# Substitutions in a minibinder against Brachyspira HPr

The target is HPr, the phosphocarrier protein of the phosphotransferase system, from Brachyspira.

Target sequence: MESFKYIINNTNNIHARPLSELAKIAKDSECDVTIIKDNTSKDIKKIIGIMQLGLKVGDEVIINIKGENKLKENEAKKNILNFFKTNF

Starting binder sequence: SEKEKLERAIEEFFKRFRPDLEYLFTGPNLSEEDKEIAREILSDLAEEFGVSPDEFLAIMLRVIRNN

Structure prediction before any mutation:
């Protein structure tokens, strides 16, 4: 399993179209990808999941990535972290 | 009743997220990509609340009509 923490810097892209792109990245990774805020966990493959967290600038989230092997998990981590850096 | 409780939960959810979701279900000029996104969101929410997509949509449209 791979993981990273992220501090939200921007919430302007927390809406359907960018979240659909993130969900697609997660689906294409063939990994299970969850976002955790406090004690709430959501599947990022579901567009609505991140919206339900009510994220604000300064919030810390944990992204957990569980896949078949380390190669898939590392590739997913790279792509998802890059998406977060670009959009959140 | 269970149905009434479920409908109220769906109504409260939609009212909370209405600014972010309403255009996907009422907009006349949605792109094909936006229509696909709306379909995926509807499917995900219907699964979450344990109802059919058609039933979820009917409740959302009722909220929009009444507000």
């Amino acid at each position: 399993m791979e993981s990273f923490k992220y501090i939200i810097n921007n919430t302007n892209n927390i809406h359907a179209r960018p979240l659909s792109e993130l969900a697609k990245i997660a689906k294409d990774s063939e990994c299970d990808v969850t976002i955790i805020k406090d004690n709430t966990s959501k599947d990022i493959k579901k567009i609505i999941g991140i919206m339900q967290l009510g994220l604000k600038v300064g919030d810390e989230v944990i992204i957990n990535i569980k896949g078949e092997n380390k190669l898939k998990e590392n590739e997913a981590k790279k792509n998802i972290l890059n998406f977060f850096k670009t959009n959140f | 009743s269970e149905k009434e409780k479920l409908e109220r939960a769906i109504e409260e959810f939609f009212k909370r997220f209405r600014p972010d979701l309403e255009y996907l279900f009422t907009g006349p000029n949605l792109s094909e990509e936006d229509k696909e996104i709306a379909r995926e969101i509807l499917s995900d929410l219907a699964e979450e609340f344990g109802v059919s997509p058609d039933e979820f949509l009917a409740i959302m449209l009722r909220v929009i009509r009444n507000n």

All structures and binding outcomes described here are computed predictions, not measurements.

## Trial 1: Asp44→Asn

Asp44→Asn, in the binder's second helix, ranks worse than the starting design, which remains the running best. Asp44 lies against target Lys46, whereas the variant cannot be placed on the target with confidence. Asparagine is about the same size but neutral, so losing a negative charge beside the lysine is a plausible cause.

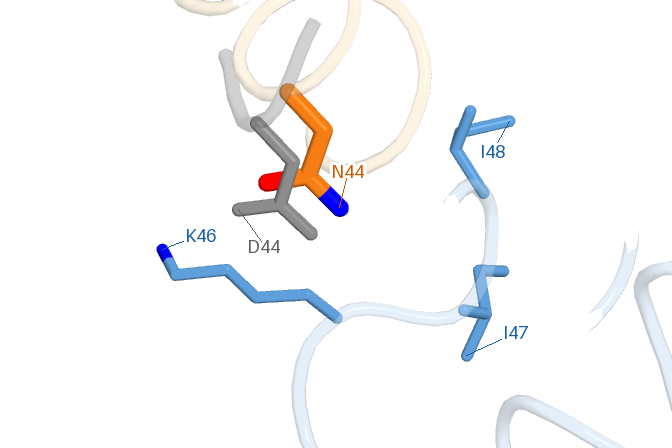
Asp44→Asn, with the old side chain in gray, the new one in orange, and target Lys46, Ile47 and Ile48 in blue. These views use one predicted model apiece and draw its polar contacts as dashes; the text goes by what most predictions agree on, which may be fewer bonds.

## Trial 2: Glu48→Tyr

One turn along the same helix, Glu48→Tyr is predicted to weaken binding. The binder's glutamate forms a hydrogen bond with target Gln52. A bulky aromatic ring may fit this polar contact poorly, though the variant yields no reliable pose in which to check.

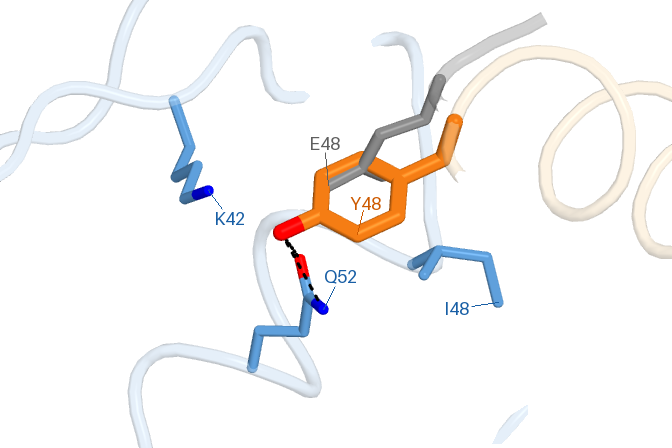
Glu48→Tyr with target Lys42, Ile48 and Gln52.

## Trial 3: Asp44→Gln

Asp44→Gln ranks about level with the starting design and is not kept. The longer side chain still touches target Lys46 and now hydrogen-bonds to the backbone of target Lys45, Ile47 and Ile48. Elsewhere, binder Leu21 parts from target Ile48, binder Ile41 from target Ile47, and binder Glu48 from target Gln52. The gains and losses may roughly cancel.

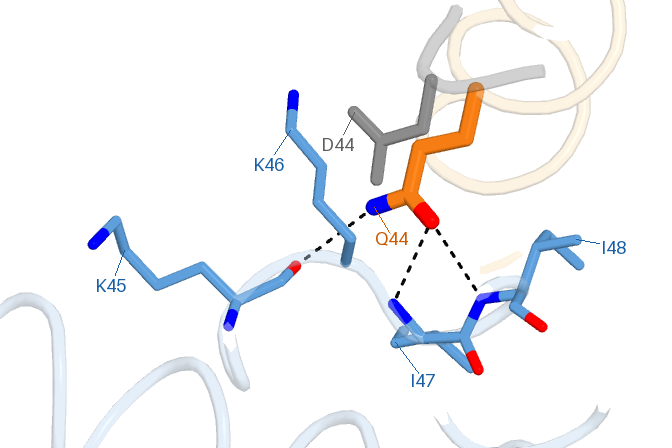
Asp44→Gln with target Lys45, Lys46, Ile47 and Ile48.

## Trial 4: Leu21→Pro + Leu24→Ile

Leu21→Pro + Leu24→Ile, both in the binder's first helix, comes out far behind in the prediction. Leu21 originally rests on target Ile48 and Met51, while Leu24 only grazes target Ala16. The variant has no dependable pose. Proline lacks the backbone NH that a helix uses for hydrogen bonding, which makes it the likelier cause, but neither substitution is tested alone.

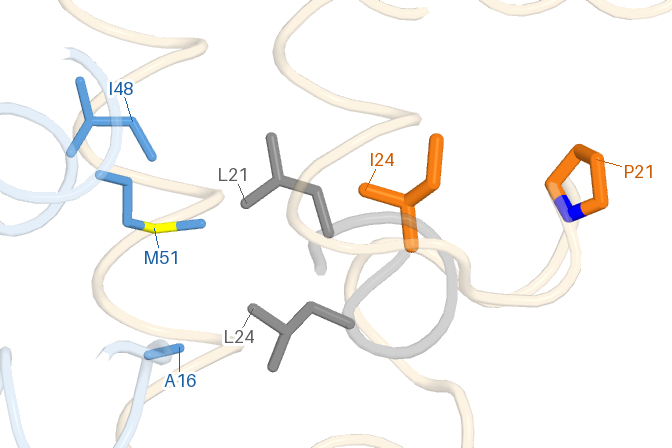
Leu21→Pro + Leu24→Ile, laid onto the earlier design's pose, with target Ala16, Ile48 and Met51.

## Trial 5: Glu48→Asp

Glu48→Asp leaves predicted binding essentially unchanged, so the starting design stays. The shorter acid exchanges a hydrogen bond to target Gln52 for a salt bridge to target Lys46. Either acid finds a polar partner here, which may be why both fare better than tyrosine.

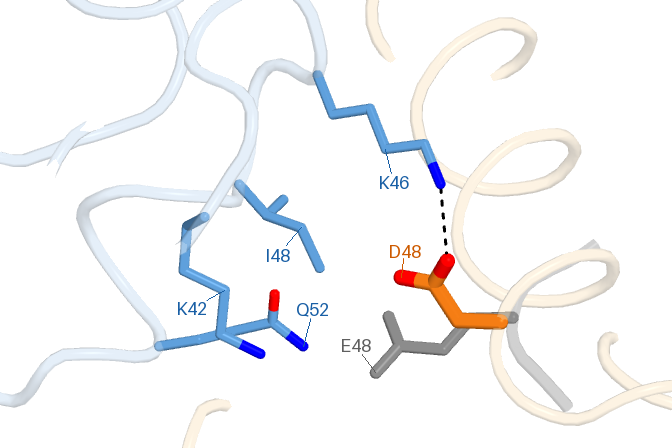
Glu48→Asp with target Lys42, Lys46, Ile48 and Gln52.

## Trial 6: Lys3→Glu + Asp44→Glu

Lys3→Glu + Asp44→Glu is predicted to improve binding, and the pair enters the running best. Binder position 3, in the first helix, has no lasting target contact before or after. Glu44 lies along target Lys46, Ile47 and Ile48 and hydrogen-bonds to the backbone of target Ile47, Ile48 and Gly49. Binder Glu40 also gains a hydrogen bond to target Ser20, while binder Phe13 leaves target Gln52.

Target Ile47 begins a helix, and the first turn of a helix exposes NH groups that suit a carboxylate. Glutamate, one methylene longer than aspartate, appears able to reach them. This points to position 44, although the trial does not separate the two substitutions.

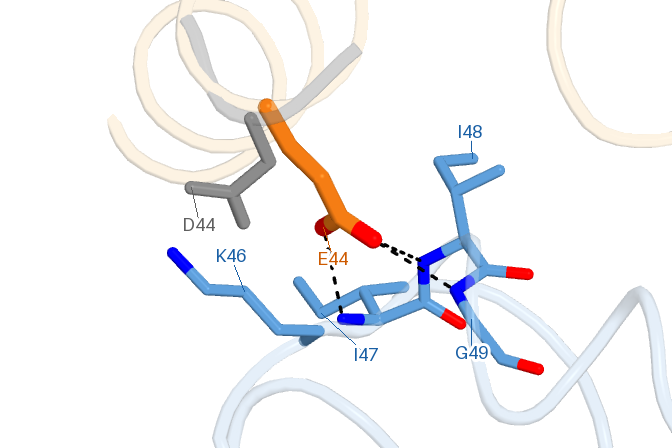
Asp44→Glu with target Lys46, Ile47, Ile48 and Gly49.

## Trial 7: Phe13→Ile

Phe13→Ile, in the first helix, comes out ahead in the prediction and is carried forward. Phenylalanine touches target Ile48, and isoleucine extends that contact to target Met51 and Gln52.

Its neighbors shift too. Binder Phe17 trades target Gln52 for Ile14. Binder Asp20 leaves target Met51 to touch target His15 and hydrogen-bond to the backbone of target Ala16, and binder Leu21 loses target Ile48. The smaller, branched side chain seems to let the helix settle differently on the surface.

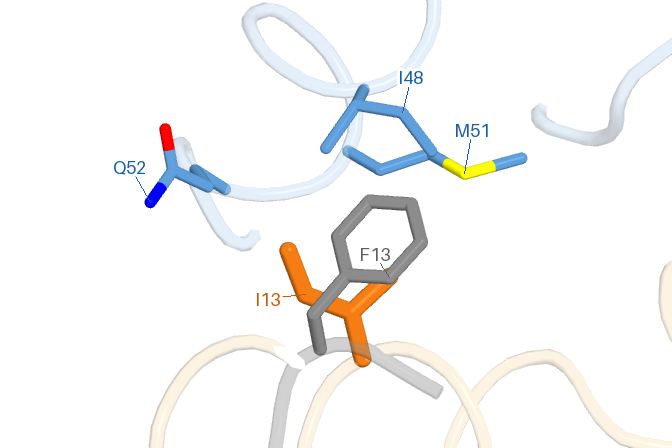
Phe13→Ile, with the old binder laid onto the new pose, beside target Ile48, Met51 and Gln52.

## Trial 8: Ile37→Val

With Ile37→Val in the second helix, the design ranks better and becomes the running best. Isoleucine contacts target Ala16, Arg17 and Ser20, and valine retains Ala16 and Ser20. Binder Ile13 also loses its contact with target Ile48. A smaller side chain may sit more comfortably against this target helix, but the contacts alone do not explain the gain.

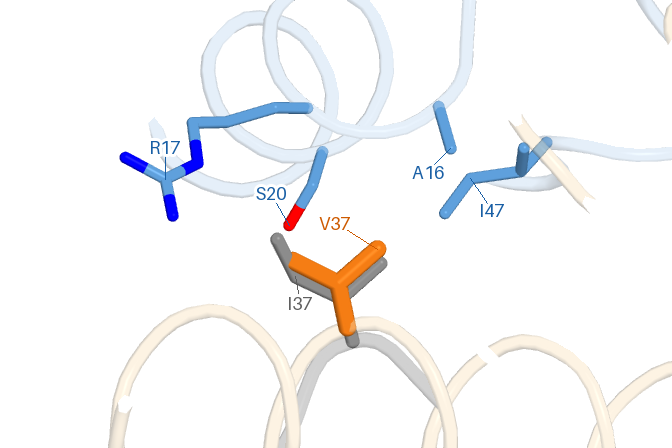
Ile37→Val with target Ala16, Arg17, Ser20 and Ile47.

## Trial 9: Phe17→Tyr + Leu45→Ile

Phe17→Tyr + Leu45→Ile is predicted to impair binding severely. In the first helix, Tyr17 keeps the contacts with target Ile14 and Met51 and adds a hydrogen bond to the backbone of the latter. In the second, Ile45 touches target Ile48 as leucine does. Target Lys46 gains a salt bridge with binder Glu47 but loses its packing against binder Glu48.

These changes do not account for so large a drop. Burying a hydroxyl and placing a β-branched residue in a helix can each carry a cost, and the pair does not distinguish them.

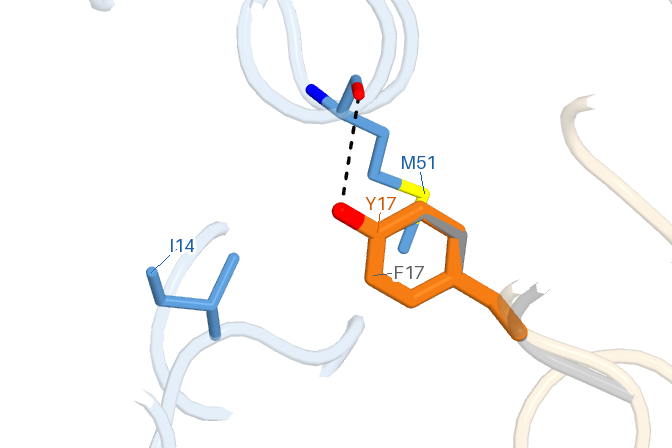
Phe17→Tyr with target Ile14 and Met51.

## Trial 10: Glu44→Gln

Glu44→Gln ranks far worse than the running best. Glutamate hydrogen-bonds to the backbone of target Ile47, Ile48 and Gly49, while the placement of the glutamine variant is uncertain. The two side chains have nearly the same length, so charge probably matters. This agrees with trial 3, where glutamine reaches the backbone yet only matches aspartate.

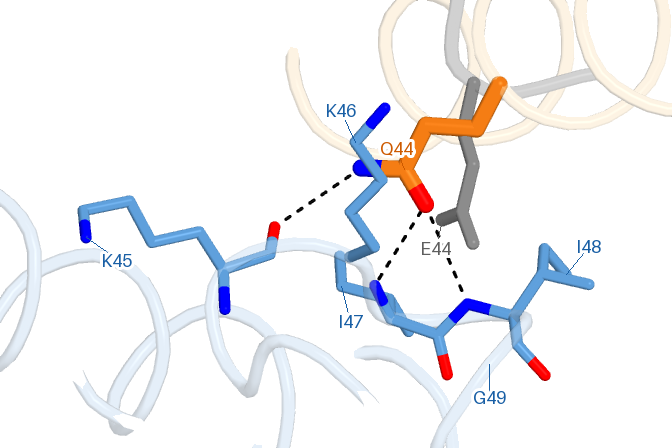
Glu44→Gln with the target stretch from Lys45 to Gly49.

## Trial 11: Glu36→Tyr

The prediction puts Glu36→Tyr, in the second helix, behind the running best. Glutamate hardly reaches target Lys24, whereas tyrosine lies against it. The first helix gains contacts as well, including a hydrogen bond from binder Arg16 to the backbone of target Gln52. However, binder Ile13 loses target Met51 and Gln52, and binder Phe17 loses target Ile14. The new contacts apparently do not repay that lost packing.

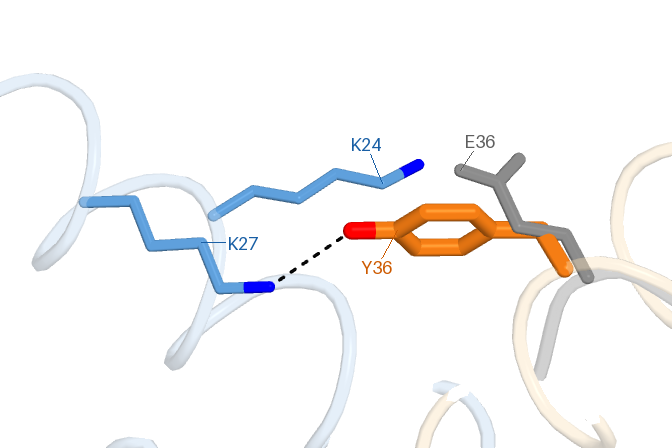
Glu36→Tyr with target Lys24 and Lys27.

## Trial 12: Glu3→Lys

Glu3→Lys, which restores the starting residue, is predicted to strengthen binding and is kept. Neither residue touches the target consistently, and the only new contact is between binder Leu21 and target Met51. Any effect is presumably indirect, perhaps through the binder's charge balance. The result suggests that the gain in trial 6 comes from Asp44→Glu.

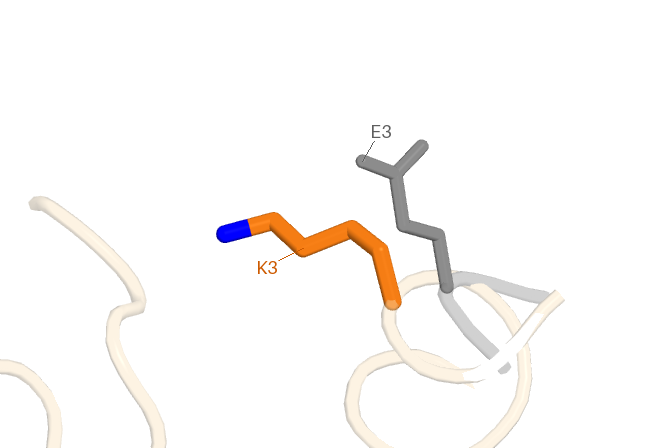
Glu3→Lys, with no target residue near enough to be drawn.

## Trial 13: Phe17→Tyr

On its own, Phe17→Tyr ranks worse. Both rings contact target Ile14 and Met51, and binder Arg16 gains a hydrogen bond to the backbone of target Gly54. A polar hydroxyl probably suits this nonpolar patch poorly. The larger drop in trial 9 hints that Leu45→Ile adds its own cost, although the backgrounds also differ at binder position 3.

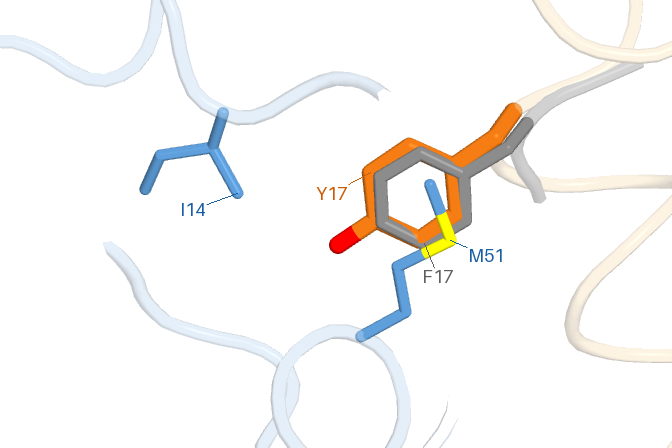
Phe17→Tyr beside target Ile14 and Met51.

## Trial 14: Asp34→Trp

Asp34→Trp, early in the second helix, is predicted to weaken binding greatly. Aspartate forms a salt bridge with target Arg17, and tryptophan can lean on that arginine but cannot pair with its charge. In addition, binder Ile13 loses target Met51 and Gln52, and binder Phe17 moves from target Ile14 to Gln52. Both the missing charge pair and the disturbed packing are likely contributors.

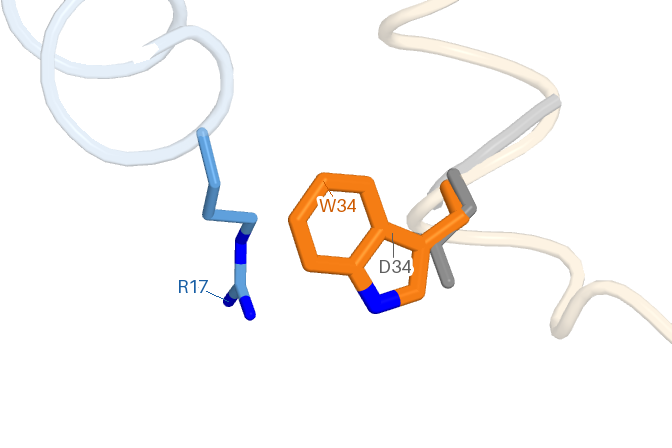
Asp34→Trp with target Arg17.

## Trial 15: Leu21→Val

Leu21→Val falls far behind in the prediction. Leucine packs against target Met51, but the shorter valine only brushes target Ile48 and Met51. Binder Asp20 picks up a contact with that methionine, while binder Ile13 and Phe17 shift as in trial 14. Leucine's reach, and perhaps its stronger preference for helices, seems to keep the first helix seated.

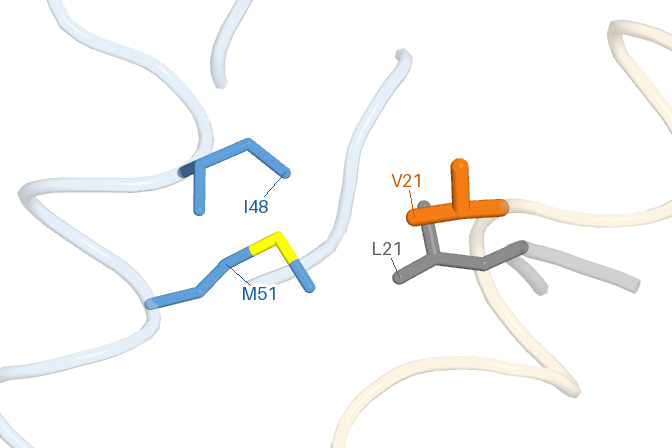
Leu21→Val with target Ile48 and Met51.

## Trial 16: Glu44→Asp

Glu44→Asp ranks far worse, so glutamate stays. Aspartate still touches target Lys46 and Ile48 and hydrogen-bonds to the backbone of target Ile47, but the bonds to target Ile48 and Gly49 disappear. Binder Glu48 also loses its salt bridge to target Lys46, and binder Leu21 leaves target Met51. With charge unchanged, shorter reach is the likely explanation.

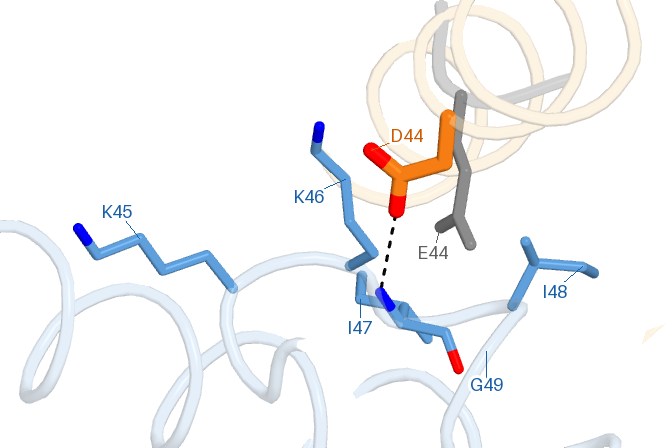
Glu44→Asp with the target stretch from Lys45 to Gly49.

## The final design: Phe13→Ile + Ile37→Val + Asp44→Glu

The overall best is the design from trial 12. It ranks far better than the start, and its interface is predicted with confidence.

Final binder sequence: SEKEKLERAIEEIFKRFRPDLEYLFTGPNLSEEDKEVAREILSELAEEFGVSPDEFLAIMLRVIRNN

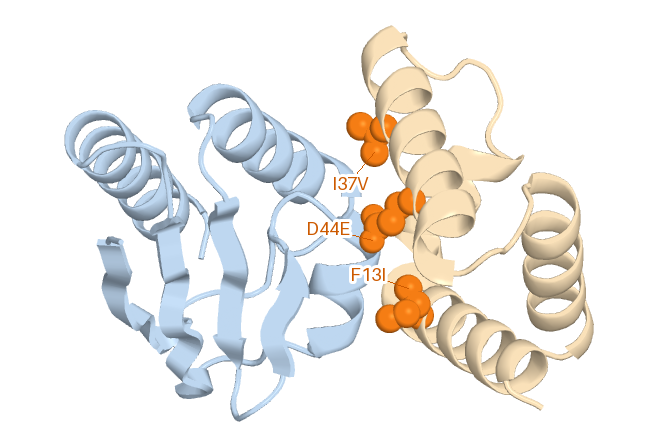
The whole final complex, with the target in pale blue, the binder in pale orange, and side chains that differ from the start as orange spheres.

## What this target wants from a binder

The predictions most clearly favor glutamate at binder position 44. It appears to supply both the length and the charge needed to cap the target helix at Ile47, Ile48 and Gly49. Aspartate and glutamine each offer only one of these properties, and asparagine offers neither.

They also favor nonpolar side chains over target Ile14, Ile47, Ile48 and Met51. On the binder, isoleucine outranks phenylalanine at position 13, phenylalanine outranks tyrosine at 17, and leucine outranks valine at 21. Binder Ile41 and Phe49 complete this surface in the model but are not varied. Against target Ala16 and Ser20, the smaller valine is preferred to isoleucine at binder position 37.

Around this core, the modelled interface relies on acids. Binder Asp34 pairs with target Arg17, supported by binder Glu33 and Ser31. Binder Glu48 pairs with target Lys46, and aspartate there does about as well in the starting design. Binder Asp20 and Glu40 add hydrogen bonds to the target's Ala16 backbone and Ser20, respectively.

The predictions argue against the aromatic replacements tried for the acids at binder positions 34, 36 and 48. Proline at 21 and isoleucine at 45 are also suspect, though each is tested only in a pair. A new contact does not by itself earn a better rank, particularly when it comes at the expense of the packing made by binder Ile13 and Phe17.